The binder covered a face of an MmcQ/YjbR family DNA-binding protein from Bacteroidota where several strands, neighbouring loops and a helical segment presented a mixture of aromatic and basic side chains. All structures and outcomes described here are computed predictions, and none was measured in the laboratory.

Target sequence: MDIEAARTTTLAHFVAEEYDHFGRIAYRIPPKKAGGKPGRTFLTLWPDTGYAVLMLDADLQAGLLDHPSGAFGPHPSKWGAKGATIMLLEKVNVKIFHEAVGIAHAHAKR

Starting minibinder, 81 residues: MEFKTVEELAEYLDAFFEGEETVKIGQRLEINIKTTTVKIETVDKDIVYVEMYENGKLVHEAFLSPFEADLLLEVLKKLEQ

Co-folded model of the target and the binder:
Amino acid sequence: MDIEAARTTTLAHFVAEEYDHFGRIAYRIPPKKAGGKPGRTFLTLWPDTGYAVLMLDADLQAGLLDHPSGAFGPHPSKWGAKGATIMLLEKVNVKIFHEAVGIAHAHAKR
Amino acid sequence: MEFKTVEELAEYLDAFFEGEETVKIGQRLEINIKTTTVKIETVDKDIVYVEMYENGKLVHEAFLSPFEADLLLEVLKKLEQ
Repeated sequence: MDIEAARTTTLAHFVAEEYDHFGRIAYRIPPKKAGGKPGRTFLTLWPDTGYAVLMLDADLQAGLLDHPSGAFGPHPSKWGAKGATIMLLEKVNVKIFHEAVGIAHAHAKR
Repeated sequence: MEFKTVEELAEYLDAFFEGEETVKIGQRLEINIKTTTVKIETVDKDIVYVEMYENGKLVHEAFLSPFEADLLLEVLKKLEQ
């Protein structure tokens, strides 16, 4: 799937707030009440490269790395091993995308 | 705590996210670069809360994981140059 399909799917299926994080399209848990602090970010989309990054912990990441799609890997930055996880959008359909983003969304609500 | 350079701030945040005991949760950090002010609070072992002000006006706020904090630090390094 592409970036626009990822944006549409995220906003259609998850209670989320879209915001810009220095050129990345980011999704966070909305404030619990109007004027409150926003919640944690669970997903970023990278328009220039066409991938997504899921904000997970190491245990949740490990559960995705063996996914038969081959779409998931730790981000190459030094924090990838702590749970920042690349999802290659070209290797996922809407079902896989929704399931993976659901893991990150539930993790952000903790 | 006020930082003079982005490199000093980056070293402090790296120590925090790596779990060094000399860096505590609940610390308030600040850096000023030209007209930009960034205020950071360490809120959990893997999360900071950030407010960014431009000419005194709030323009960005977020809870950041270590990955997202690195993205912010890259922006600040460019502003500093």

Each step changed the incumbent, meaning the best design up to that point, and was compared with it. All changes refer to binder residues.

## Step 1: position 66

The P66R variant was predicted to bind the target far worse. P66, in the binder's second helix, had rested against target W79 and formed a backbone hydrogen bond with it. The variant could not be placed reliably on the target. A long cationic side chain may have been a poor substitute for a compact ring so near target K78 and K82. Proline was retained.

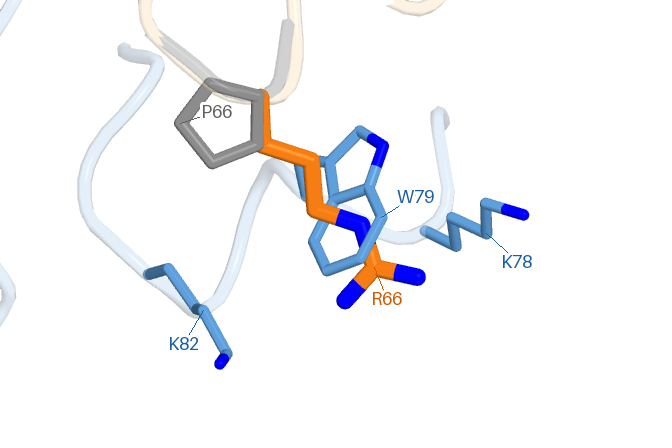
P66R laid onto the earlier design's pose near target K78, W79 and K82, with the old side chain gray, the new one orange and target residues blue. Throughout, dashed lines are the polar contacts of just the one model drawn; the description keeps to bonds found in a majority of the models.

## Step 2: positions 49 and 70

For Y49I/D70E, predicted binding was weakened relative to the incumbent. Y49, on the third strand, had lain against target K37, while D70, in the second helix, had touched and hydrogen-bonded to target W79. No dependable binding geometry emerged. Losing the flat ring or lengthening the acid could each have been responsible, and neither change was kept.

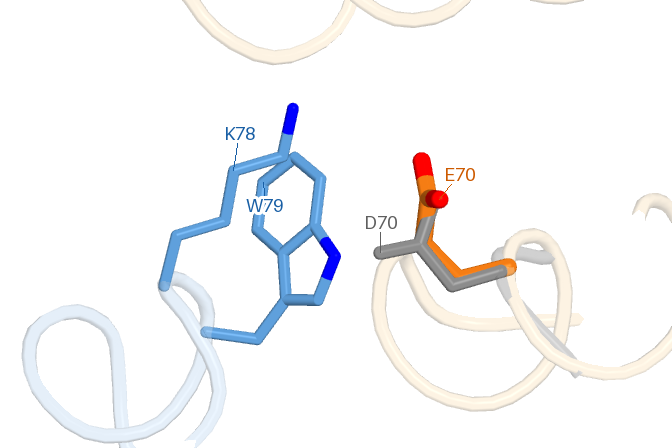
D70E with target K78 and W79.

## Step 3: position 72

Variant L72A was classed as preserving predicted affinity. Both leucine and alanine contacted target F22 from the second helix, suggesting that the extra bulk of leucine contributed little there. The incumbent stayed in place.

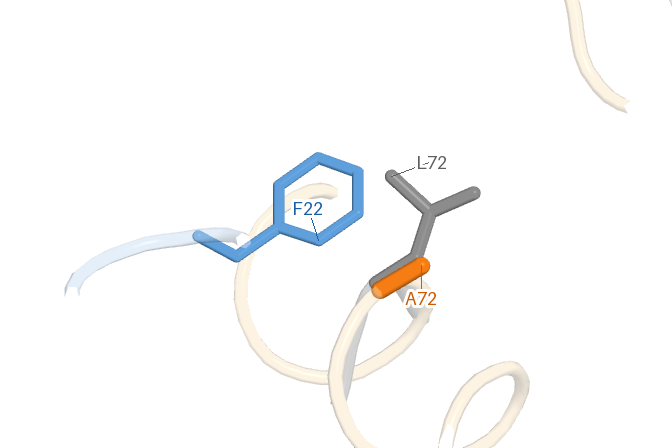
L72A beside target F22.

## Step 4: position 67

The F67K mutant was expected to bind far less avidly than the incumbent. F67, in the second helix, had occupied a largely nonpolar pocket formed by target W46, V53, M55, H75 and A84. The variant's position on the target was uncertain, but burying a charge in that pocket would plausibly be costly. The change was discarded.

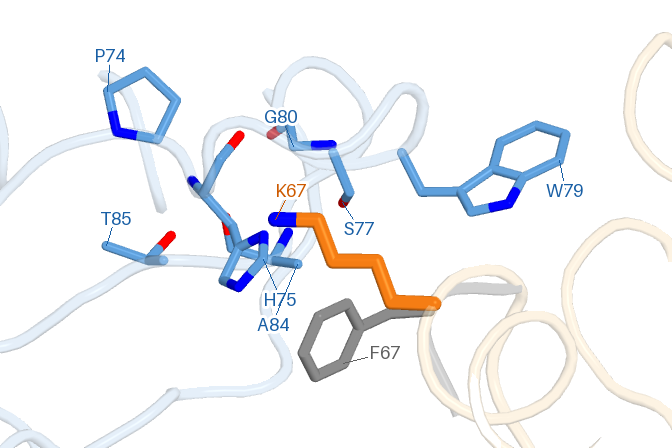
F67K superimposed on the earlier design's pose, among target residues including H75, W79 and A84.

## Step 5: positions 49 and 67

The Y49F/F67Y variant was predicted to bind far worse. It removed a hydroxyl from the ring beside target K37 and added one to the ring in the nonpolar pocket, and it yielded no trustworthy complex. A buried hydroxyl without a partner was a possible cause, although this step alone could not separate the changes. Both were dropped.

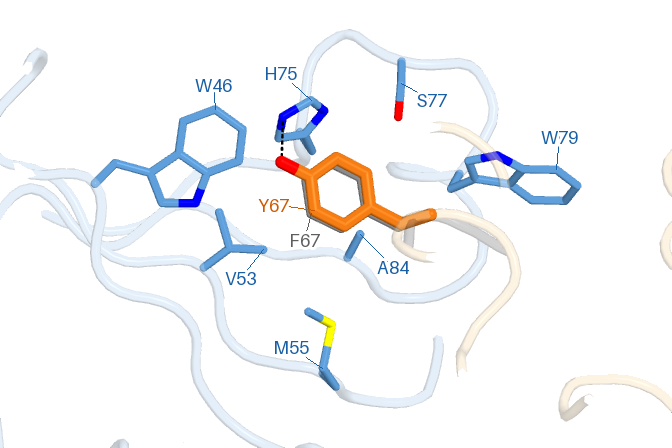
F67Y with target residues including W46, V53, M55 and H75.

## Step 6: position 61

With E61Q, predicted binding was essentially unchanged. Like glutamate, glutamine on the fourth strand lay against target P38 and kept a backbone hydrogen bond to target R28. The negative charge therefore appeared dispensable when side-chain length was preserved. E61 remained.

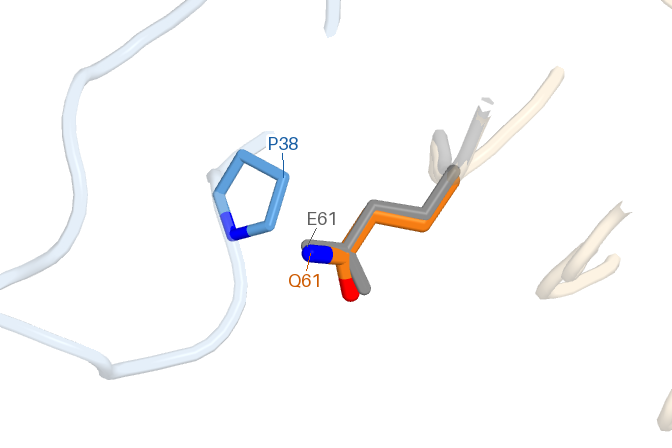
E61Q next to target P38.

## Step 7: position 60

Variant H60F was predicted to enhance affinity. H60, on the fourth strand, had contacted target Y19 and F22 and hydrogen-bonded to target H21. Phenylalanine gave up that bond and made nonpolar contact with all of these rings, while binder E68 ceased to lean on target H21. The aromatic patch apparently preferred a wholly hydrophobic partner. This variant became the incumbent.

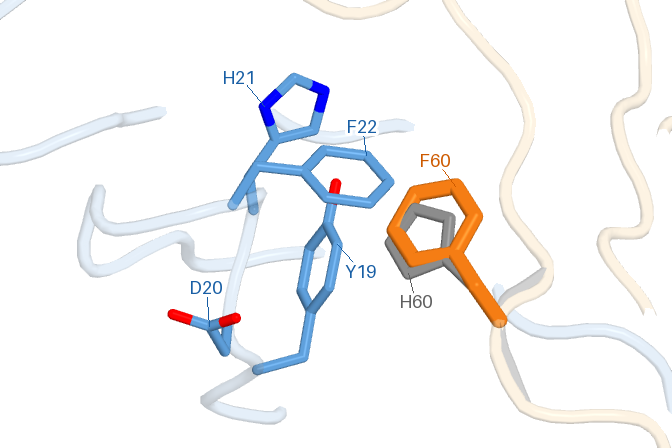
H60F with target Y19, D20, H21 and F22.

## Step 8: position 61

The E61D mutant was expected to bind less avidly than the new incumbent. The backbone hydrogen bond to target R28 persisted, so the contacts did not explain the decline. Aspartate is shorter and less suited to strands than glutamate or glutamine, which may have mattered. It was not adopted.

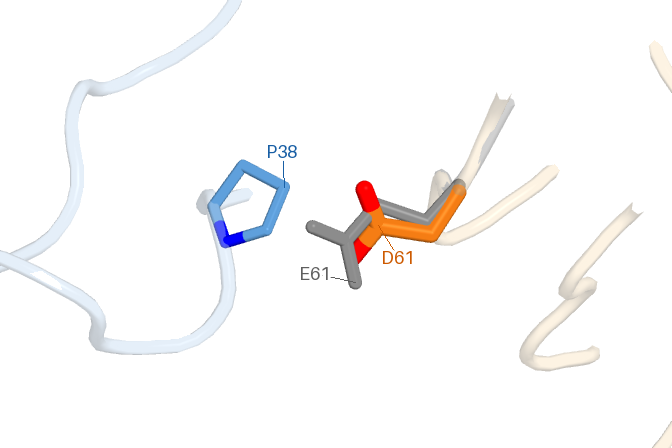
E61D near target P38.

## Step 9: positions 17 and 62

The F17Q/A62E variant was predicted to bind far worse. F17, in the first helix, had rested on target W79, and A62, on the fourth strand, had only grazed target Y19 and R28. The complex could not be modelled with confidence. Either the loss of an aromatic contact or crowding by glutamate could have contributed, and the pair was rejected.

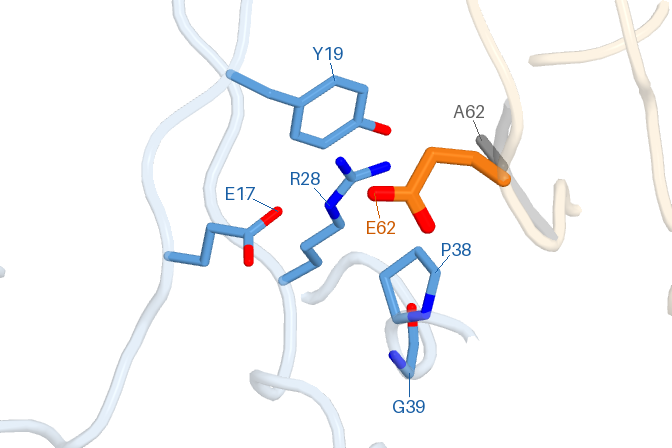
A62E overlaid on the earlier design's pose, near target Y19, R28, P38 and G39.

## Step 10: positions 14 and 60

For D14A/F60Y, predicted binding was greatly weakened. Alanine removed the salt bridge from the first helix to target K78 and merely brushed K78 and W79. Tyrosine kept the contacts with target Y19 and F22 but, like the original histidine, hydrogen-bonded to H21 instead of lying against it. Binder L64 and E68 gained interactions with target H21, evidently without compensating. Neither change could be blamed individually, and neither was kept.

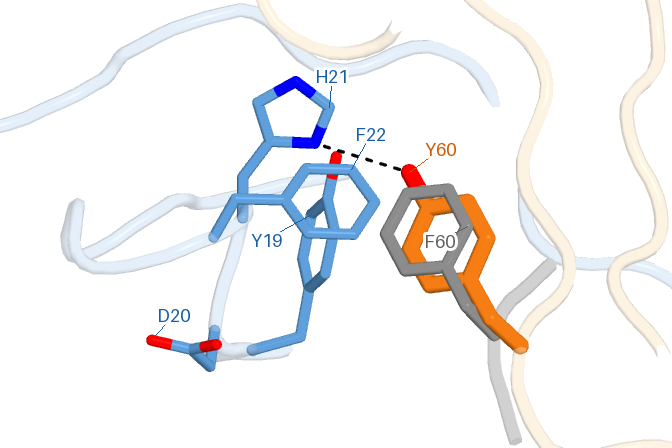
F60Y with target Y19, D20, H21 and F22.

## Step 11: positions 14 and 62

Variant D14E/A62S was predicted to lower affinity sharply. E14 preserved the salt bridge and also lay against target K78, while S62 lightly touched target P38 and T41 as well as Y19 and R28. Binder F63 gained contact with target G39, and binder F67 lost contact with target S77. These modest shifts did not account for so large a decline. The incumbent was retained.

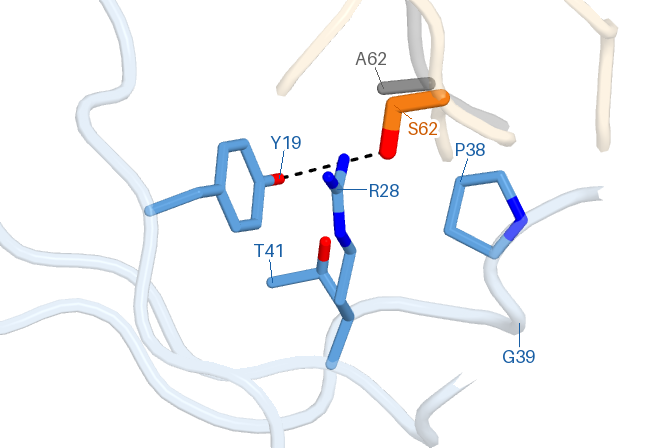
A62S with target Y19, R28, P38, G39 and T41.

## Step 12: position 49

The Y49F mutant was expected to bind about as well as the incumbent. Phenylalanine lay against target K37 as tyrosine had, so the hydroxyl seemed unnecessary. This pointed to F67Y as the likelier cause of the decline in step 5, although the background now included H60F. Y49 was left in place.

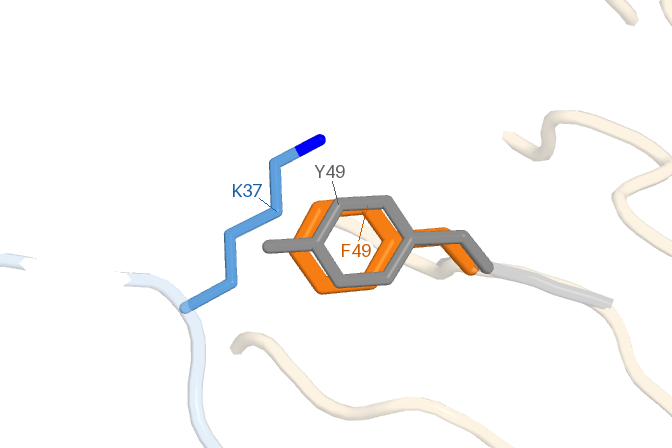
Y49F beside target K37.

## Step 13: position 61

The E61A variant was predicted to bind far worse. The backbone hydrogen bond to target R28 again survived. Contacts shifted around target W79, which gained interactions with binder P66 and F67 and lost one with binder E18, but these offered no clear explanation. Across glutamine, aspartate and alanine, the outcome worsened as the side chain shortened, suggesting that length mattered. E61 was kept.

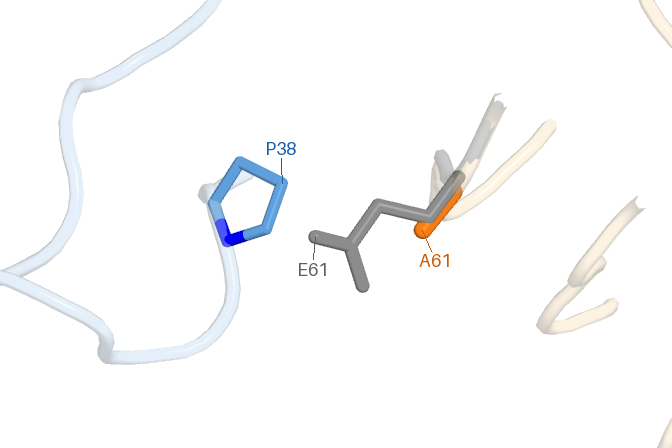
E61A near target P38.

## Step 14: position 63

With F63S, predicted binding was greatly improved. F63, on the fourth strand, had leaned on target K37, whereas serine hydrogen-bonded to the backbone of target P38. Binder E41 gained a salt bridge with target K37, Y49 reached target P38, and E68 formed a backbone hydrogen bond with target H21. Contacts of binder E18 with target W79 and binder F67 with target S77 were lost. A small polar residue probably let the target loop settle closer while satisfying its exposed backbone. This variant became the incumbent.

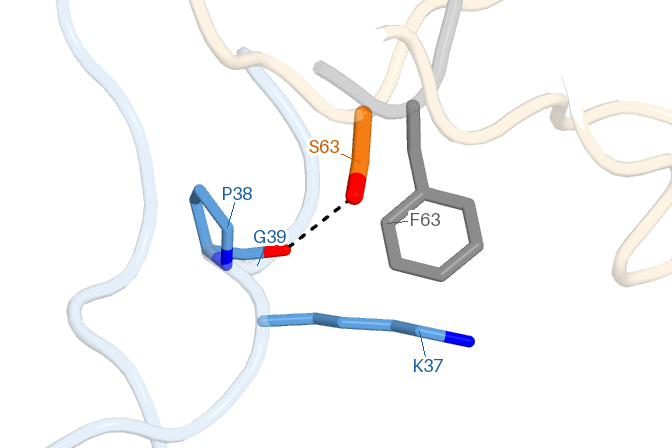
F63S with target K37, P38 and G39.

## Step 15: positions 41 and 67

Variant E41K/F67L was predicted to enhance affinity. On the second strand, K41 replaced the salt bridge to target K37 with a close approach of like charges, ordinarily unfavorable. L67 kept contact with target H75 and A84 and added W79, but no longer reached W46, V53 or M55. Unlike lysine and tyrosine, leucine left this position entirely nonpolar.

Elsewhere, binder S63 gained hydrogen bonds with target T41, including one between backbones, and binder E18 regained target W79. Binder F60 and L71 lost contact with target H21, as did binder E68 with target T41. Better backbone pairing may have outweighed the losses, but neither change could be credited alone. Both were carried forward.

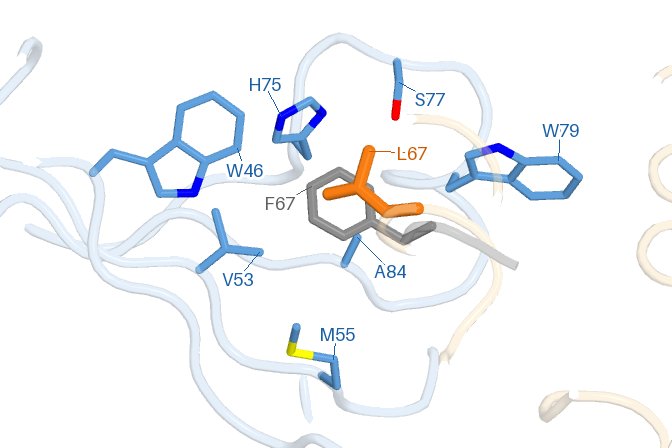
F67L among target residues including W46, M55, H75, W79 and A84.

## Step 16: positions 52 and 61

The M52Q/E61Q mutant was expected to bind far less avidly than the incumbent. M52, on the third strand, had rested against target F22, which glutamine scarcely reached. Q61 preserved the interactions with target R28 and P38. Binder Y49 lost target P38, and binder L71 regained target H21. Because E61Q had been neutral in an earlier background, loss of the hydrophobic methionine was the likelier cause. The pair was discarded.

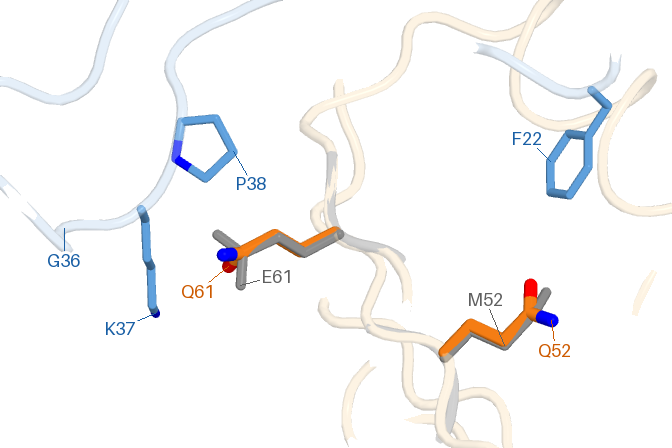
E61Q and M52Q with target F22, G36, K37 and P38.

## Step 17: position 71

The L71F variant was predicted to bind far worse. Both residues contacted target R24 and W46 from the second helix, so the contacts alone gave no reason. The larger, rigid ring may have fitted poorly between them. Leucine was retained.

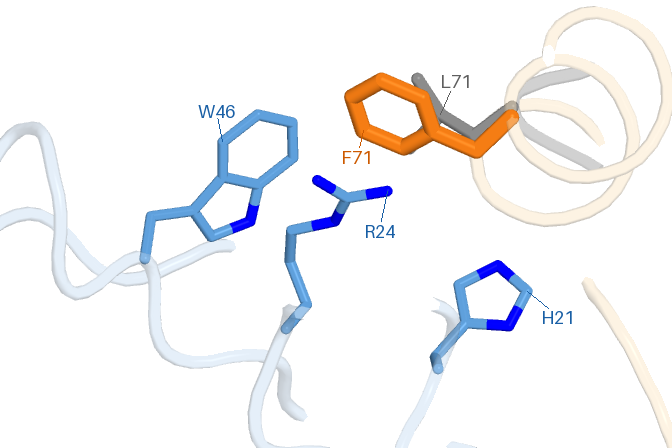
L71F with target H21, R24 and W46.

## Final design and preferences of the target

The best design was the incumbent from step 15, carrying E41K/H60F/F63S/F67L. It had a confidently modelled interface and was predicted to bind far better than the starting design.

Final sequence: MEFKTVEELAEYLDAFFEGEETVKIGQRLEINIKTTTVKIKTVDKDIVYVEMYENGKLVFEASLSPLEADLLLEVLKKLEQ

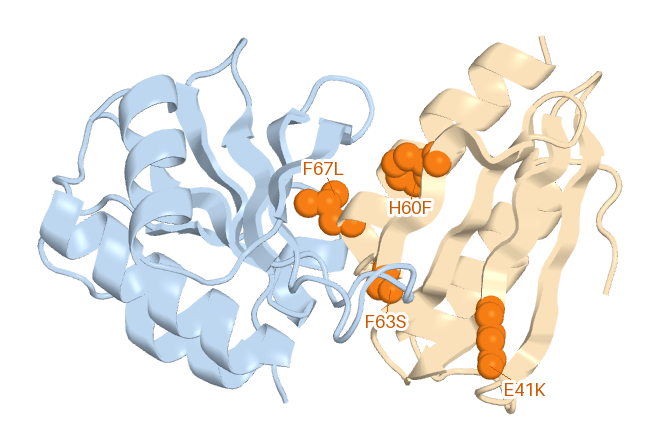
The final complex, with the target pale blue, the binder pale orange and side chains differing from the start shown as orange spheres.

The predictions favored hydrophobic cover for target Y19 and F22, with phenylalanine at binder position 60 and probably methionine at 52, while position 72 tolerated alanine. Along the target loop from K37 to T41, they favored a small hydrogen-bonding serine at 63 and a long side chain, glutamate or glutamine, at 61. Either aromatic ring tested served at 49. In the second helix, they favored proline at 66 against target W79, a nonpolar residue at 67 and leucine at 71.

Binder D14, F17, A62 and D70 were changed only in unsuccessful pairs, so keeping them was the cautious reading. Lysine at 41 was never shown to help by itself. The changes to avoid, according to the predictions, were arginine at 66, a charge or probably a hydroxyl at 67, shortening at 61, and aromatic bulk at 63 or 71.